# Fitting a minibinder to barstar

How does a small protein cover a surface where greasy side chains lie among carboxylates? Burying nonpolar groups is usually favorable, but taking water from a charge is costly unless another partner replaces it. This site on barstar, the barnase inhibitor, here from Bacteroidota, poses that problem to a 68-residue minibinder.

Target sequence: MDDFKISLFESEYKKPFPVYRILDDASCRQLVNQLSSKYNLNVLNIDEELMLKQSLYADSNATEDFRLIRVLNSIGINPLSEVFINWYRFKRIDRFDLKDLDKYFDDIWFPVSDDIDLFDASLDWILSIRHDGCITFCKYNVQ

Starting binder: SRFDIKMKSADLDKEAGILEAVLSINGIVYDVIYNSRTGELEVDQEVEDPLILQLLKHLAENLAFRLQ

Modelled complex:
């Protein structure tokens, strides 16, 4: 999580930023390998390969009254209590409590600067938000 | 976020590493020039709030990185 955003949050709310965890390099590599295998992605081009497998969420934009839990439920996803945020090429991943991430999403994801992927330990879904607020997603379908 | 952040335009000269962007924060429009090689940010007006200046630099850095 960016220290700049933590400072903005604590200045605005006068309270500590929500508890989160930074995944270590080994955990990031394990997640990227599991995601690549599950969704049949080329690890060398994971961001481009992921984009090709995703559907547009046309009902709203993340800059406009975005509610993470509502969006996930509307596409048939029941997330786990902890959610991962991929900040950069699955090498910078933070883990948040879902309720904190939903409540404080506007303080965590910034338009213009942030392209992110959201997922949980199930690896059954990925929700991606571009810096312009465009929302795309995919769900793992068992054949 | 307490910030209403919008991008009006962004253009990266890849050879020079110079980003030119027009950014709006809470309705105030800033023309910025960011040198991705030096980390220097130029803004078309005085920025009195140091948090706004830090935000402009954060936005410019990430835009320049993405447009490479």
């Amino acid at each position: 999580m960016d220290d700049f955003k933590i400072s903005l949050f604590e200045s605005e709310y006068k309270k500590p930023f929500p508890v989160y965890r930074i995944l270590d390099d080994a955990s990031c590599r394990q997640l990227v390998n599991q995601l690549s295998s599950k969704y049949n992605l080329n690890v060398l081009n994971i961001d481009e390969e992921l984009m090709l497998k995703q559907s547009l969420y046309a009902d709203s934009n993340a800059t406009e009254d975005f509610r993470l839990i509502r969006v996930l439920n509307s596409i048939g996803i029941n997330p786990l209590s902890e959610v991962f945020i991929n900040w950069y090429r699955f090498k910078r991943i933070d883990r948040f409590d879902l309720k904190d991430l939903d409540k404080y999403f506007d303080d965590i994801w910034f338009p213009v600067s942030d392209d992110i992927d959201l997922f949980d330990a199930s690896l059954d879904w990925i929700l991606s938000i571009r810096h312009d607020g465009c929302i795309t997603f995919c769900k793992y379908n068992v054949q | 976020s307490r910030f209403d952040i919008k991008m009006k335009s962004a253009d990266l000269d890849k050879e020079a590493g110079i980003l030119e962007a027009v950014l709006s924060i809470n309705g105030i429009v800033y023309d910025v020039i960011y040198n991705s090689r030096t980390g220097e940010l130029e803004v078309d007006q005085e920025v009195e709030d140091p948090l706004i200046l830090q935000l402009l630099k954060h936005l410019a850095e990430n835009l320049a990185f993405r447009l490479q």

All structures and binding outcomes here are computed predictions, not measurements. Each step makes a replacement in the parent, meaning the best binder design so far.

## R66E

In the binder's helix, R66 forms a salt bridge with target D115 and hydrogen bonds to H131 and the backbone of V112 and S113. Does R66E enhance binding?

No, predicted binding is diminished, and the parent stays. Glutamate keeps a hydrogen bond to H131 but loses the backbone bonds and the salt bridge. Its negative charge beside D115 probably adds repulsion to those losses.

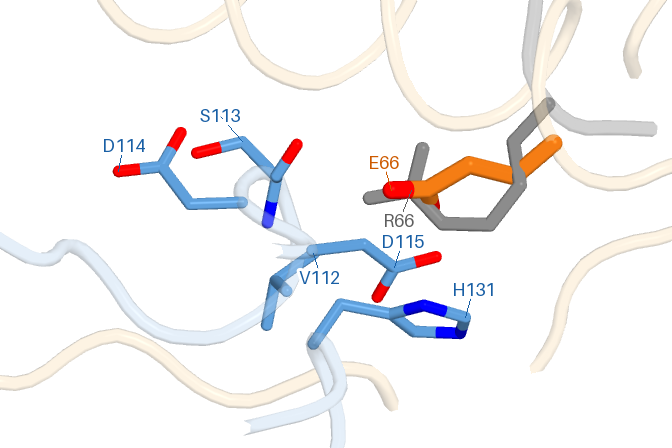
R66E, with the old side chain gray, the new one orange, and target V112, S113, D114, D115 and H131 blue. Only one of the repeated predictions is pictured each time, with dashes for its possible hydrogen bonds; the text counts only contacts that most of the models share.

## H58Y

H58, also in the helix, rests against target F4 and hydrogen bonds to D2 and S113. Is H58Y a help, a hindrance, or neither?

A help, by prediction, and it is carried forward. Tyrosine contacts target D2, F4, K5, F110 and S113 and hydrogen bonds to K5 and D114. A larger ring with a polar tip seems to suit this mixed patch, even though binder R66 gives up two hydrogen bonds.

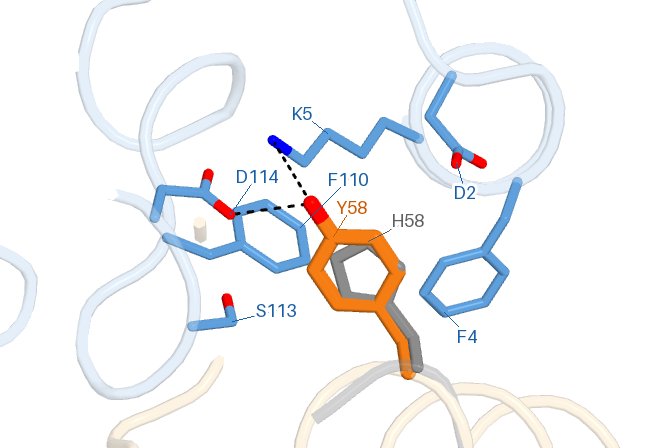
H58Y among target D2, F4, K5, F110, S113 and D114.

## M7V

M7, on the binder's first strand, lies against target V112. Does M7V make a better binder, a worse one, or an equivalent?

A far worse one in the model, so methionine stays. Valine still touches V112, but binder Y58 loses its hydrogen bond to target K5 and its contact with F110. The shorter, branched side chain may change how the binder sits.

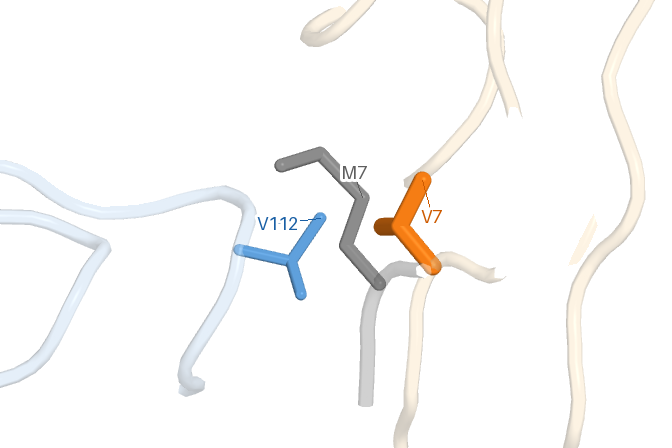
M7V beside target V112.

## Y58Q

The parent's Y58 spreads across target D2, F4, K5, F110 and S113, hydrogen bonding to K5 and D114. How would you rate Y58Q: better, worse, or equivalent?

Predicted binding is much worse, and tyrosine is kept. Glutamine touches only F4, while binder R66 regains two hydrogen bonds but loses its salt bridge. A flexible amide apparently cannot supply the ring's breadth and reach.

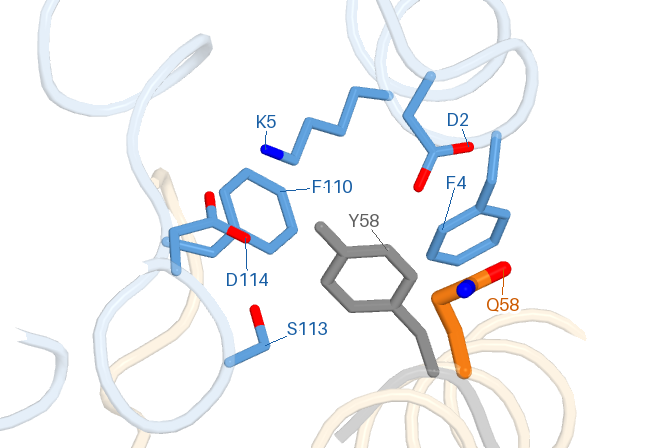
Y58Q with target D2, F4, K5, F110, S113 and D114.

## F3Y

F3, in the binder's opening loop, leans on target L8. What does F3Y mean for binding?

Computed binding is enhanced, and this variant becomes the parent. Tyrosine touches the same L8 and shows no new hydrogen bond to the target, so the contacts leave the gain unexplained.

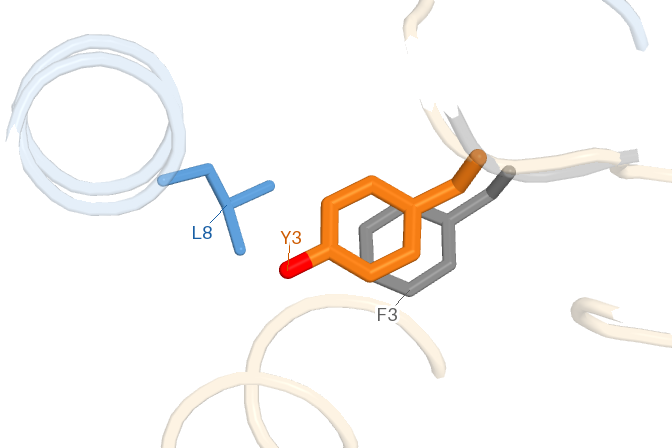
F3Y next to target L8.

## L55F

From the binder's helix, L55 meets two target rings, F4 and F110. Is binding enhanced by L55F?

No, it is predicted to fall sharply, and leucine remains. Phenylalanine touches both rings and adds target L8, but binder Y58 loses its hydrogen bond to target D114, and binder L63 comes away from target V112. Extra bulk here probably displaces the helix at its neighbors' expense.

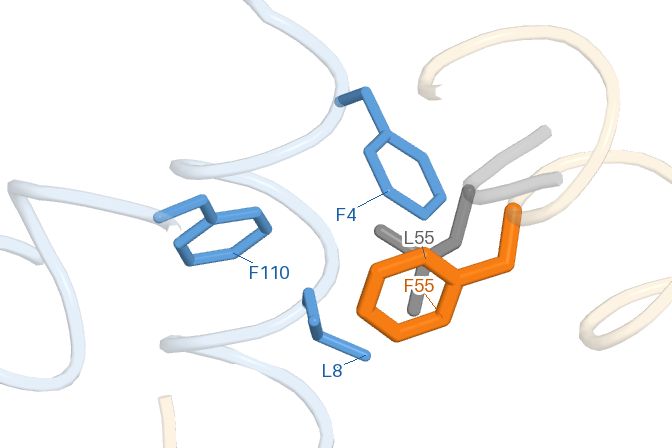
L55F with target F4, L8 and F110.

## L59V

One helical turn along, binder L59 contacts target V112. What is your verdict on L59V: help, hindrance, or neither?

A predicted hindrance, so the parent stands. Valine still reaches V112, and the contacts of binder Y58 and R66 shift without revealing a clear cause. Valine is shorter and less suited to helices than leucine, and either property could contribute.

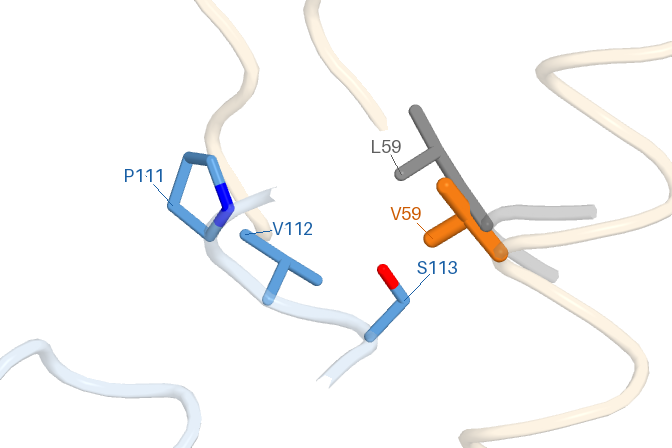
L59V near target P111, V112 and S113.

## N26R

N26 sits in a binder loop with no lasting contact to the target. Should we consider N26R a downgrade?

No, the model makes it an upgrade, and it joins the parent. Arginine forms a salt bridge with target E12, plausibly because it has the length and charge that asparagine lacks. Other contacts shift too: binder R2, for example, gains a hydrogen bond to target Y13 and a salt bridge with D107.

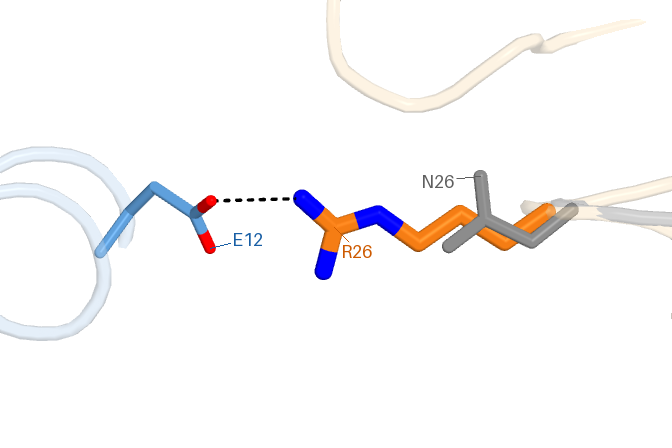
N26R and target E12.

## L63Q

L63, late in the binder's helix, sits against target V112. Is the L63Q variant better, worse, or equivalent?

It is expected to bind worse and is set aside. Glutamine only grazes V112. Its polar amide is probably a poor partner for a valine side chain, which offers no hydrogen bonds in exchange for lost water.

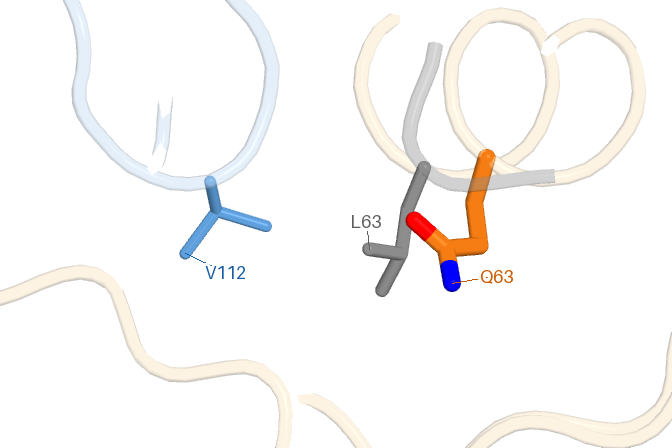
L63Q beside target V112.

## R2H

In the binder's opening loop, R2 touches target E12, hydrogen bonds to Y13 and pairs its charge with D107. What follows from R2H?

Predicted binding is essentially unaltered, and the parent is retained. Histidine still touches E12 and Y13 but makes neither the hydrogen bond nor the salt bridge. Those bonds may be worth little at a chain end, where water can compete for them.

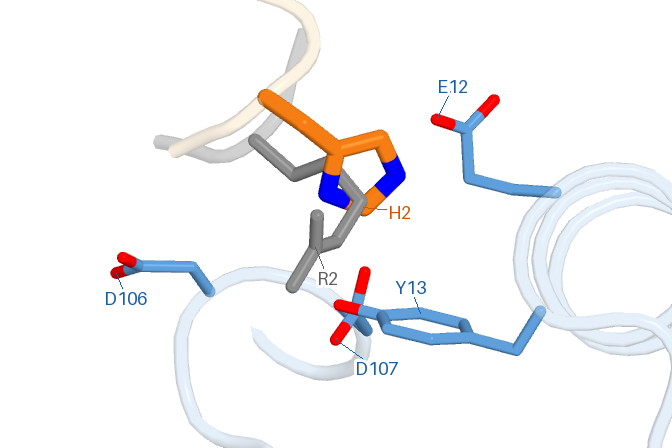
R2H with target E12, Y13, D106 and D107.

## S36A

Binder S36 lies in a loop and has no regular partner on the target. Does S36A strengthen binding?

No, modelled binding is about the same, so serine stays. Alanine does not engage the target either, and the lost hydroxyl is presumably too distant to matter.

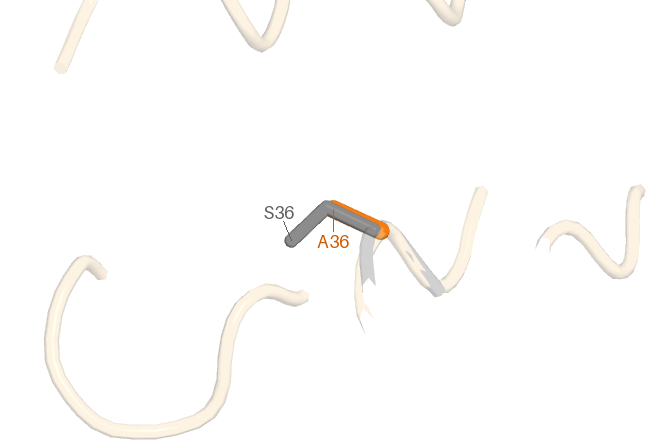
S36A, with no target residue near enough to be drawn.

## R66M

In the current parent, R66 hydrogen bonds to the backbone of target S113, touches H131 and forms a salt bridge with D115. Would R66M help, hinder, or do neither?

It hinders predicted binding greatly, and arginine stays. Methionine lies against S113 and H131 but makes neither polar interaction. Taken with R66E, this suggests that the site rewards arginine's positive, hydrogen-donating tip, and that a long side chain is not enough.

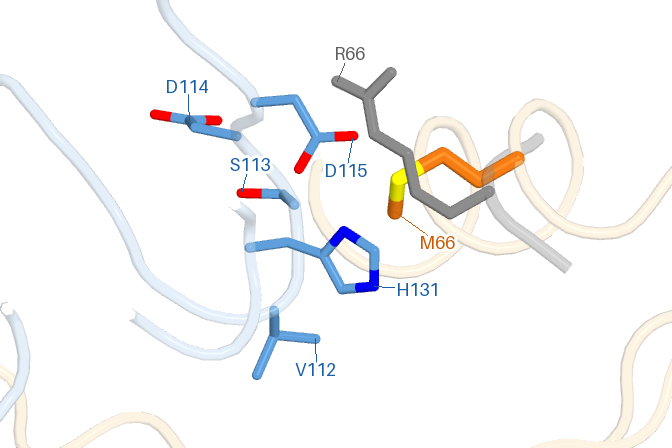
R66M among target V112, S113, D114, D115 and H131.

## R2W

Return to binder R2, which contacts target E12 and bonds to Y13 and D107. Is R2W a downgrade from the parent?

No, it is computed to be a lateral move, and the parent is unchanged. Tryptophan touches target L8, E12 and Y13 and hydrogen bonds to D107. Three quite different side chains fare alike here, which points to a tolerant position.

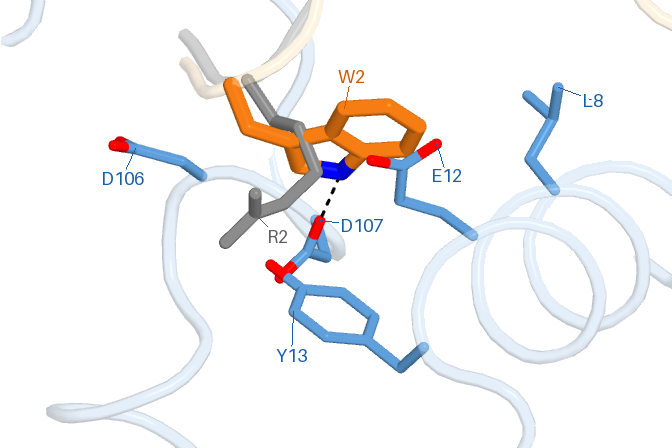
R2W with target L8, E12, Y13, D106 and D107.

## L23V

L23, on the binder's second strand, only brushes target V112. Does L23V give a better, worse, or equivalent binder?

A worse one, by prediction, so leucine is kept. Valine makes no consistent target contact, and the binder's opening loop loosens: S1 leaves target P111, while R2 loses its hydrogen bond to target Y13 and its packing against D107. Leucine may help by supporting the binder's own structure.

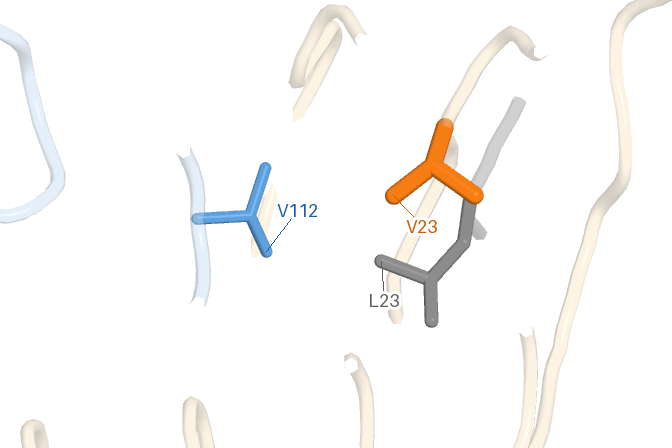
L23V and target V112.

## L63I

Back in the helix, binder L63 rests on target V112. How would you sum up the effect of L63I?

Expected binding is about level, and leucine stays. Isoleucine preserves the V112 contact that glutamine nearly lost, consistent with a need for nonpolar bulk. Binder R66 loses its salt bridge but gains hydrogen bonds to target H131 and the V112 backbone, which may compensate.

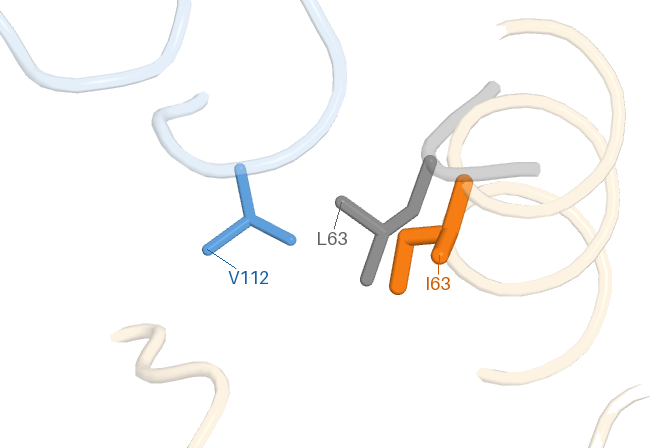
L63I beside target V112.

## Y3I

In the parent's opening loop, Y3 now touches both target L8 and F110. Is binding enhanced by Y3I?

No, the prediction is essentially unaltered, and tyrosine remains. Isoleucine touches only L8, and binder R2 loses its salt bridge. Neither a ring nor a hydroxyl seems essential here, though the contacts do not explain why phenylalanine trails tyrosine when isoleucine keeps pace.

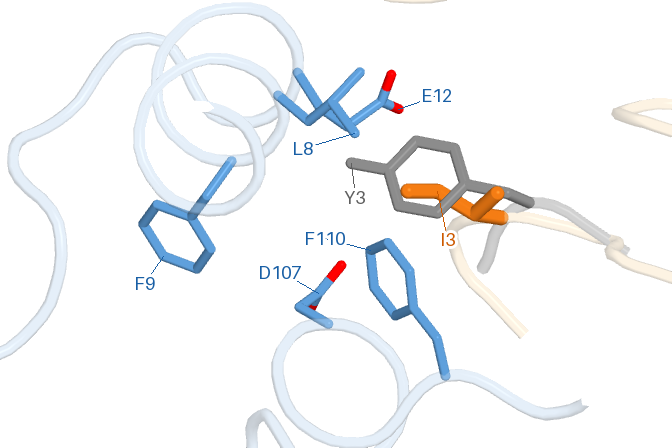
Y3I with target L8, F9, E12, D107 and F110.

## F3Y+N26R+H58Y

The best design overall carries F3Y+N26R+H58Y. It is predicted to bind far better than the start, with a confidently modelled interface.

Final sequence: SRYDIKMKSADLDKEAGILEAVLSIRGIVYDVIYNSRTGELEVDQEVEDPLILQLLKYLAENLAFRLQ

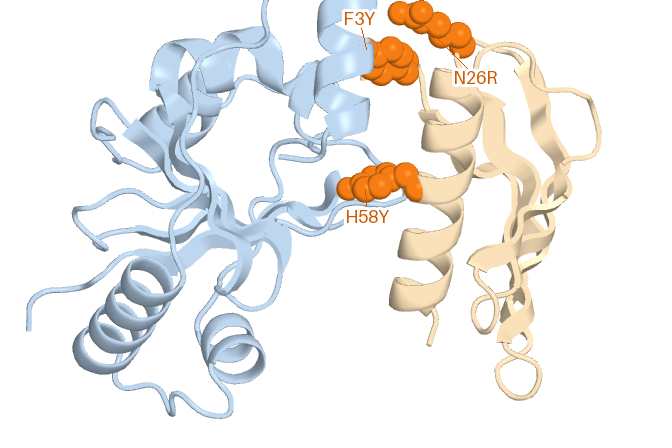
The final complex, with the target pale blue, the binder pale orange, and the side chains of F3Y+N26R+H58Y as orange spheres.

What, then, does this target want? The predictions favor a closely fitted nonpolar center: binder L55 against target F4 and F110, and binder M7 with leucine or isoleucine at 63 against target V112. They also favor leucine at binder positions 23 and 59, although neither holds a firm target contact in the final model.

Around that center, they favor side chains that answer the target's acids. Binder Y58 covers target F4 while hydrogen bonding to D114, binder R66 engages target D115 and the neighboring backbone, and binder R26 pairs with target E12. Binder position 3 does about equally well with tyrosine or isoleucine, and positions 2 and 36 tolerate the replacements tried.

The predictions argue against shortening binder positions 7, 23 or 59 to valine, enlarging 55 to phenylalanine, placing glutamine at 58 or 63, and trading R66 for an acidic or nonpolar side chain.